Q: Which surface of the target does the binder cover?

A: The target is a molybdopterin synthase sulfur carrier subunit from Verrucomicrobiae. The binder, a nanobody, covers a strand face, a neighbouring loop rich in charges, a short helix and the C-terminal tail. All structures and binding effects described here are computed, not measured.

Q: Here are the sequences, each numbered sequentially, with no antibody numbering scheme.

Target: MPVIIRIPSSLRNLADARDNFLTEASTVGEALDCLLKDCPDLKPHLEDERGNLPPFINVFLNEEDIRFLDGKASQCQQGDEISIVAAIAGG

Starting binder: QVQLQESGGGLVQAGDSLRLSCAASGRTFDISTMGWFRQAPGKEREFVAASGRRLTYADSVKGRFTISRNNAKNTVYLQMNSLKPEDTAVYYCVASKVYYDRETGDLVAYDYWGQGTQVTVSS

Modelled complex:
Amino acid sequence: MPVIIRIPSSLRNLADARDNFLTEASTVGEALDCLLKDCPDLKPHLEDERGNLPPFINVFLNEEDIRFLDGKASQCQQGDEISIVAAIAGG
Amino acid sequence: QVQLQESGGGLVQAGDSLRLSCAASGRTFDISTMGWFRQAPGKEREFVAASGRRLTYADSVKGRFTISRNNAKNTVYLQMNSLKPEDTAVYYCVASKVYYDRETGDLVAYDYWGQGTQVTVSS
């Protein structure tokens, strides 16, 4: 059973119009790497020049921001949802 | 939309304790997570602790720091025990709102940051 990556509506055209990407992975980082291998056009939107998430992109594991977990090393299990989110400053 | 005010920083000696507070004001009813990051001189800001769906801590502070939250006051606290010189940093409060956009179904997140409070631990 896979881990589910939810692709935000603004990026779906770079993933063959898919809402979701299914993969086998044990960490969030592995799951994202699988997505970028399958959809290389997403790479400039999800990685900066050093391979890190750009500052305007956040990643959630089952609605918990991975910054408050173990980052890309956060462990994931079958049926977990990884959501890619644009971060917007408040105000 | 949300303003955060930290307090409780200061200069202490190694082994001492401090308690930081962060009060949120404004549109606070839908804050999902409150927490703390810190930034030492010349280093990148790093996660310390958060109170959201559960309590989480960076490995470097586990067992020494305790986060707690008073939702009625929209206030988060960081009790810092057994302080070390390595804990010297500006401590920033963060609050996050998370919800689903009605039209797209996308998860949306907003972060709000405080101005920071200095903690200095001398040996």
């Amino acid at each position: 059973m896979p881990v589910i990556i939810r692709i935000p509506s603004s990026l779906r055209n770079l993933a063959d119009a898919r809402d979701n990407f299914l993969t086998e992975a044990s960490t969030v980082g592995e799951a994202l790497d699988c997505l970028l291998k399958d959809c290389p056009d997403l790479k400039p939107h999800l990685e900066d020049e050093r391979g890190n998430l750009p500052p305007f992109i956040n990643v959630f594991l089952n609605e918990e921001d991975i910054r408050f977990l173990d980052g890309k090393a956060s462990q994931c299990q079958q049926g977990d949802e990884i959501s890619i989110v644009a971060a917007i400053a408040g105000g | 939309q949300v303003q955060l005010q930290e307090s409780g920083g200061g200069l202490v000696q190694a082994g001492d304790s401090l308690r930081l507070s962060c009060a949120a004001s404004g549109r606070t009813f839908d804050i999902s997570t409150m927490g703390w990051f810190r930034q030492a001189p010349g280093k990148e800001r790093e996660f310390v602790a958060a109170s959201g769906r559960r309590l989480t801590y960076a490995d470097s502070v586990k067992g020494r720091f305790t986060i707690s939250r008073n939702n009625a006051k929209n206030t988060v606290y960081l009790q810092m025990n057994s302080l070390k010189p390595e804990d010297t940093a500006v401590y920033y409060c963060v609050a996050s709102k998370v919800y689903y956009d009605r039209e797209t179904g996308d998860l949306v997140a907003y972060d709000y940051w405080g101005q920071g409070t200095q903690v200095t631990v001398s040996s």

How do they meet?

A: Binder T33, F37, F47, A50 and V94 surround target F68. CDR2 meets target E64, while CDR3 runs across F60 and V85, reaching S9 and R12 on one side and the tail on the other. Each round edits the binder's parent sequence, the best so far.

Q: What does S96N do in CDR3?

A: Predicted affinity rises. Serine only grazes target R67 and F68, whereas asparagine rests against F68, so the longer side chain probably fills the space better. N96 joins the parent sequence.

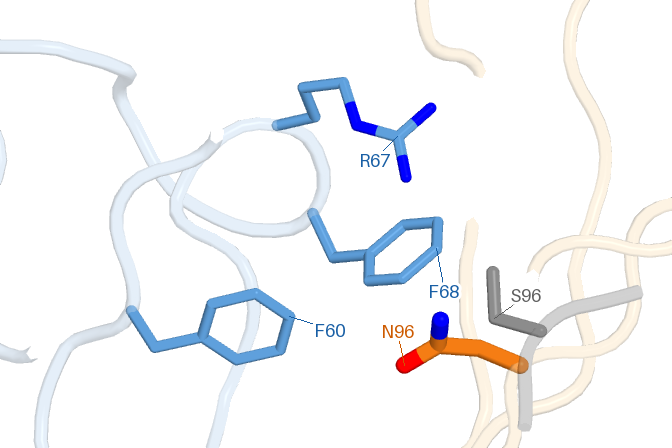
S96N near target F60, R67 and F68, with the old side chain gray, the new one orange and target residues blue. Only one of the repeated predictions is pictured each time, with dashes for its possible hydrogen bonds; the description keeps to bonds found in a majority of the models.

Q: And R53K in CDR2 with N96E?

A: Predicted affinity rises again, and both are kept. E96 forms a salt bridge with target R67 and lies against F60, D65 and F68, despite sharing D65's charge. K53 trades arginine's salt bridge to target E63 for a hydrogen bond to the N62 backbone. Pairing with R67 may explain the gain, but this round cannot separate the edits.

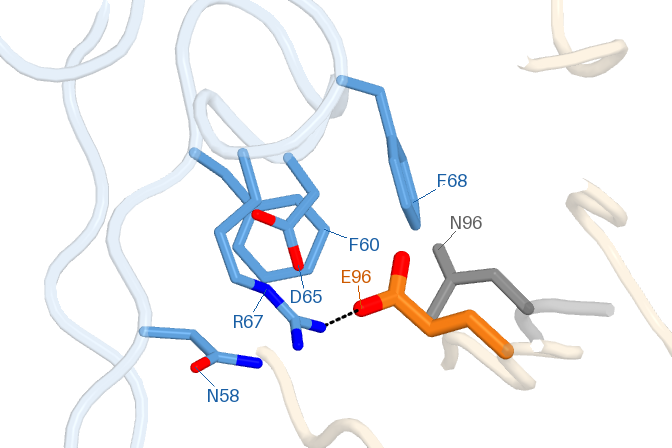
N96E with target N58, F60, D65, R67 and F68.

Q: What about Y112R, at the end of CDR3?

A: Predicted affinity holds steady, so the parent sequence stays. Neither side chain makes lasting contact with the target here, which would explain the indifference.

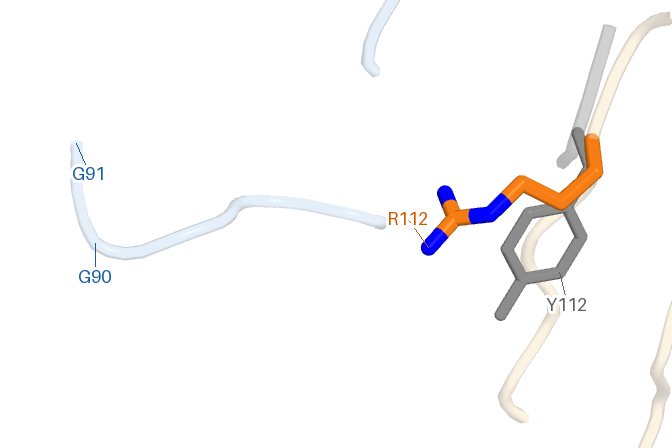
Y112R beside target G90 and G91.

Q: How do A50F in CDR2 and T104N in CDR3 fare?

A: Predicted affinity falls sharply, and both are dropped. The binder has no reliable modelled placement, so the new contacts are unknown. A50 sits against target F68, where a phenyl ring might crowd it, while T104 only brushes target S9. Crowding is plausible but unproven.

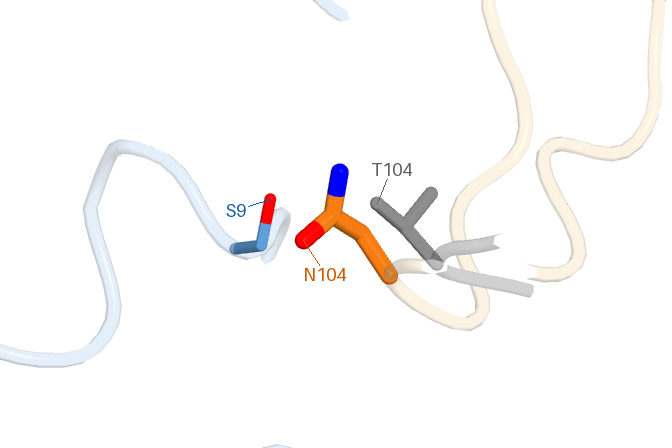
T104N beside target S9.

Q: Next come V94T and A109S, both in CDR3.

A: Together they make predicted affinity rise, and both enter the parent sequence. T94 touches target F68 as valine did. S109 keeps alanine's contact with target F60, adds hydrogen bonds to N58 and the A86 backbone, and pairs backbone to backbone with A86 and I88. Binder D111 also gains a bond to N58. CDR3 may sit better along the strand, though neither edit alone can be credited.

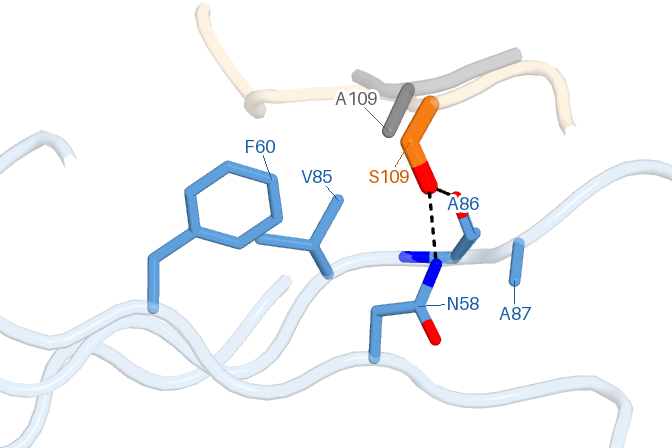
A109S with target N58, F60, V85, A86 and A87.

Q: What follows from Y110Q?

A: Predicted affinity is essentially unchanged, and the edit is left out. Glutamine lies against target I88 as tyrosine does, and also reaches G90, although binder D106 loses its salt bridge to R12. The aromatic ring appears dispensable.

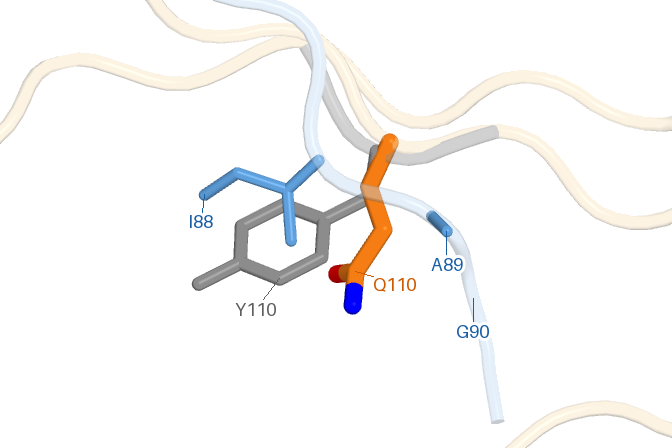
Y110Q with target I88, A89 and G90.

Q: And its neighbour, D111Q?

A: Predicted affinity falls, so aspartate stays. Glutamine retains the hydrogen bond to target N58 and the backbone pairing with I88 and G90, but loses the salt bridge to R67. Binder S109 also loses bonds. R67 seems to prefer a charged partner.

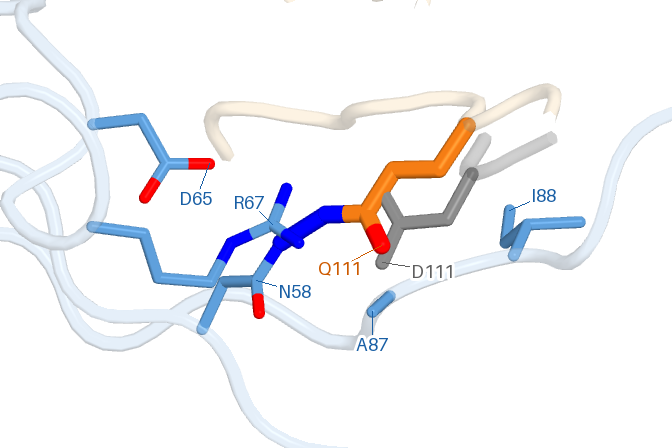
D111Q with target N58, D65, R67, A87 and I88.

Q: Suppose K53R and S109A restore two starting residues.

A: Predicted affinity barely moves, and the parent sequence stands. In this model both lysine and arginine at 53 pair with target E63. A109 lacks serine's side-chain hydrogen bonds but keeps the F60 contact and the backbone pairing with A86 and I88. That pairing may matter more than the hydroxyl.

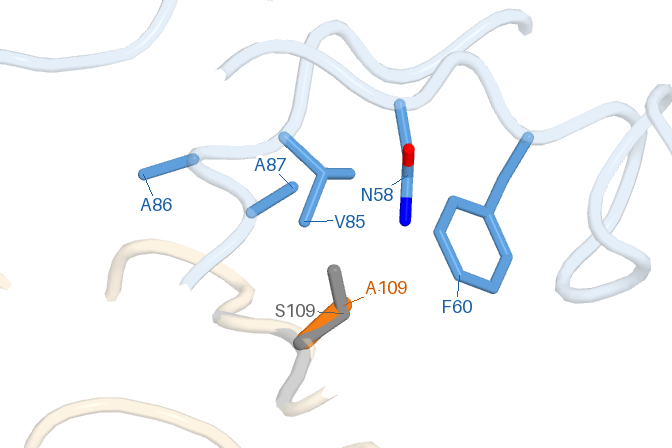
S109A with target N58, F60, V85, A86 and A87.

Q: What if S109A comes with E96L?

A: Predicted affinity falls steeply, and neither is kept. L96 touches target F60 and F68 but cannot form the R67 salt bridge, and A109 now loses its backbone pairing too. Since S109A was tolerated in the previous round, losing the glutamate is the likelier cause.

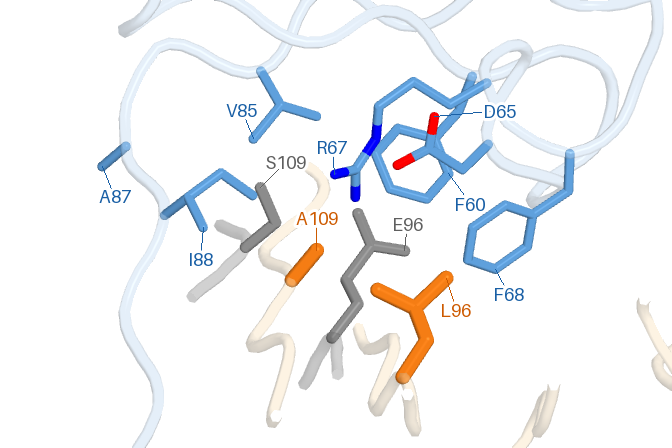
S109A and E96L with target F60, D65, R67, F68 and V85.

Q: What happens with D106G in CDR3?

A: Predicted affinity falls, and D106 remains. Aspartate nestles against target P8 and S9, hydrogen-bonds to S9's side chain and backbone, and forms a salt bridge with R12. Glycine holds none of these, apparently removing an anchor at the helix.

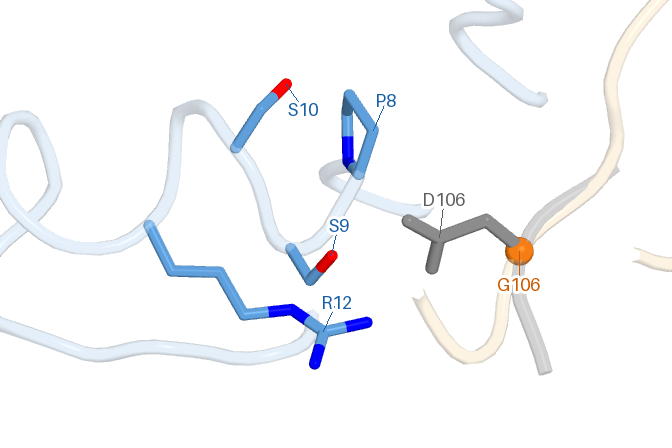
D106G with target P8, S9, S10 and R12.

Q: And D106Y together with Y112W?

A: There is a large fall in predicted affinity, so both are discarded. Y106 touches target S9 and bonds to D19, but gives up the S9 hydrogen bonds and the R12 salt bridge. W112 rests on target G90, as tyrosine now does. The contacts point toward position 106, without isolating it.

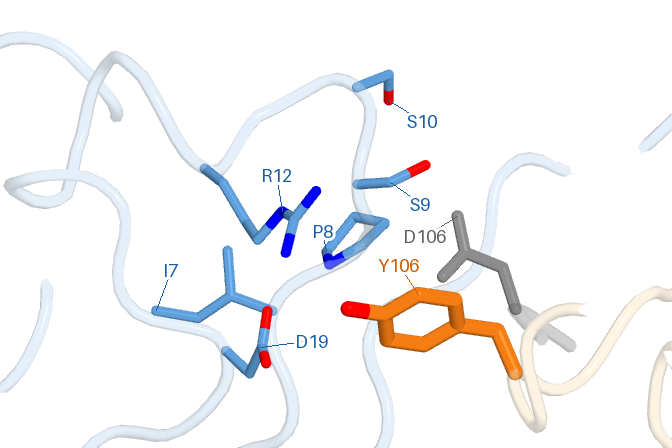
D106Y with target P8, S9, R12 and D19.

Q: What does reversing a charge with E96R do?

A: Predicted affinity falls a long way, and E96 stays. Arginine gains a salt bridge to target D65 and touches F68, but places a positive charge beside R67. Satisfying R67 appears to matter more than satisfying D65.

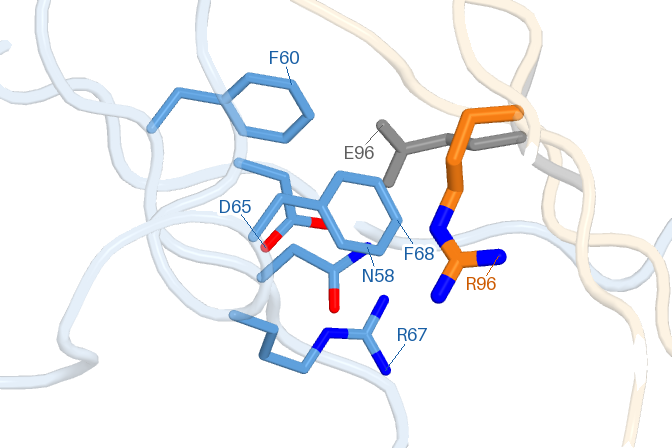
E96R with target N58, F60, D65, R67 and F68.

Q: How about R54L in CDR2 with Y110R?

A: The pair makes predicted affinity fall and is set aside. Leucine loses the salt bridge to target E64 and finds no stable replacement. R110 touches target I88 and G90, much as the tolerated glutamine did, so the lost bridge is the more likely explanation.

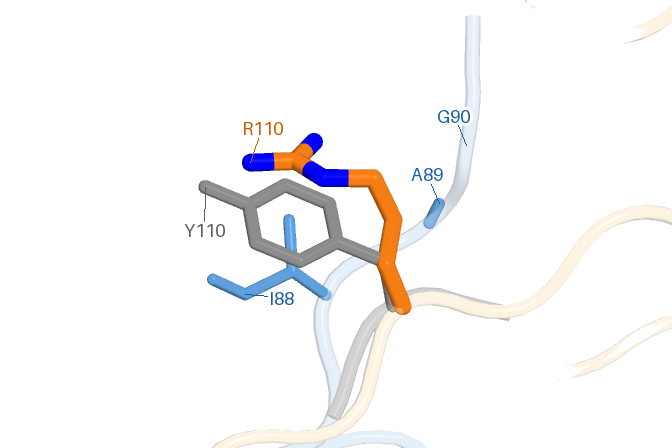
Y110R with target I88, A89 and G90.

Q: And E96I with L107Y?

A: Predicted affinity falls heavily, leaving the parent sequence in place. I96 touches target F68 but forfeits the R67 salt bridge, while Y107 lies on target V85 as leucine does. This fits the other replacements of E96, though tyrosine's bulk could contribute.

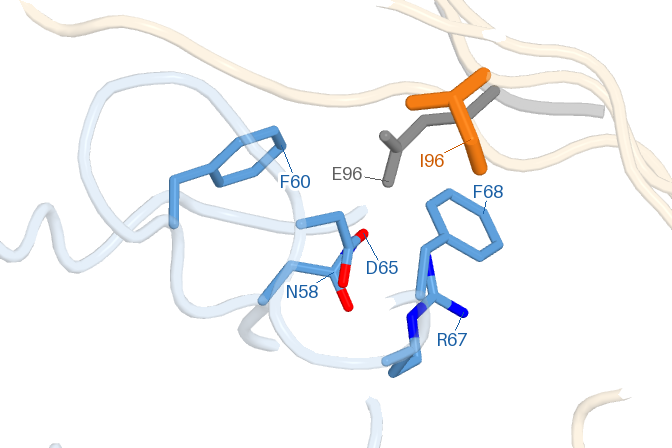
E96I with target N58, F60, D65, R67 and F68.

Q: What comes of S109R and Y110R?

A: Predicted affinity falls markedly, and neither carries forward. R109 bonds to target N58 and pairs with D65, but sits near the positive R67 and loses the backbone bonds to A86 and I88. R110 only skims I88, and binder D111 loses its bonds to N58 and I88. A large cation at 109 probably disrupts the strand pairing, although Y110R may share the blame.

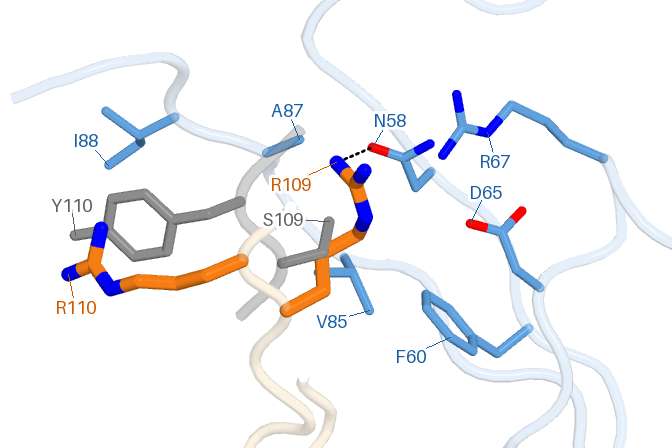
S109R and Y110R with target N58, F60, D65, R67 and I88.

Q: And K53R alone?

A: Predicted affinity stays level, and K53 is retained. Either residue forms the salt bridge with target E63. This suggests that N96E drove the gain when it arrived with R53K.

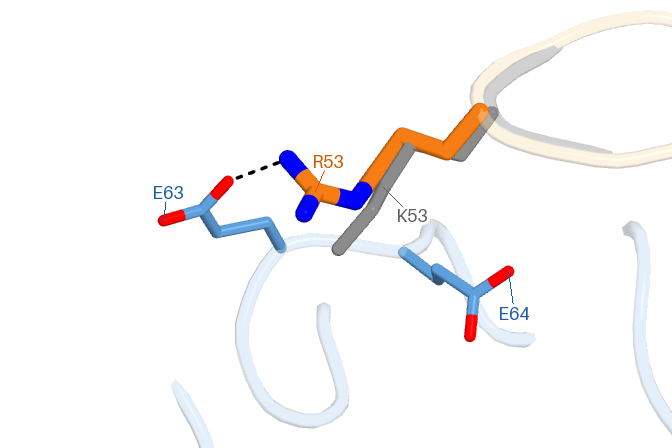
K53R with target E63 and E64.

Q: Which design is best overall?

A: The one from round five, carrying R53K, V94T, S96E and A109S. Its predicted affinity is far above the starting binder's, and its interface is modelled with confidence.

Final binder: QVQLQESGGGLVQAGDSLRLSCAASGRTFDISTMGWFRQAPGKEREFVAASGKRLTYADSVKGRFTISRNNAKNTVYLQMNSLKPEDTAVYYCTAEKVYYDRETGDLVSYDYWGQGTQVTVSS

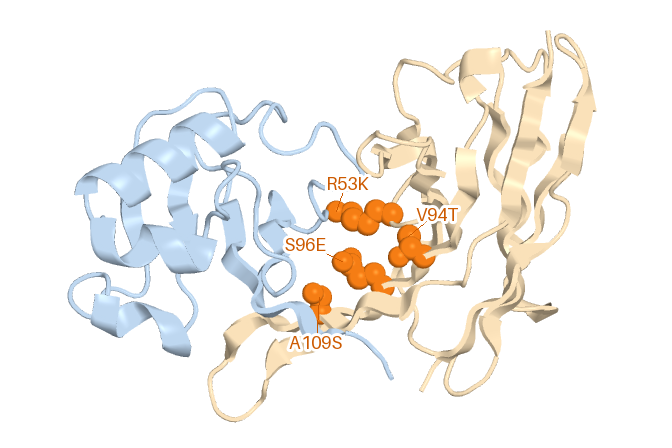
The final complex, with the target pale blue, the binder pale orange and side chains that differ from the start as orange spheres.

Q: What does this target want from a binder?

A: The predictions favor acidic side chains at binder 96 and 111 facing target R67, and aspartate at 106 against S9 and R12. They favor a small residue at 109, compatible with backbone pairing along A86 and I88, and positive residues at 53 and probably 54 for target E63 and E64. Binder 33, 37, 47, 50 and 94 enclose target F68, while V98 and L107 cover F60 and V85, though none of these is varied alone. Positions 110 and 112 tolerate some change.

The predictions argue against positive charge near R67, hydrophobic replacements for E96, removing the charge at 106 or 111 and, less certainly, bulk at 50 or 109.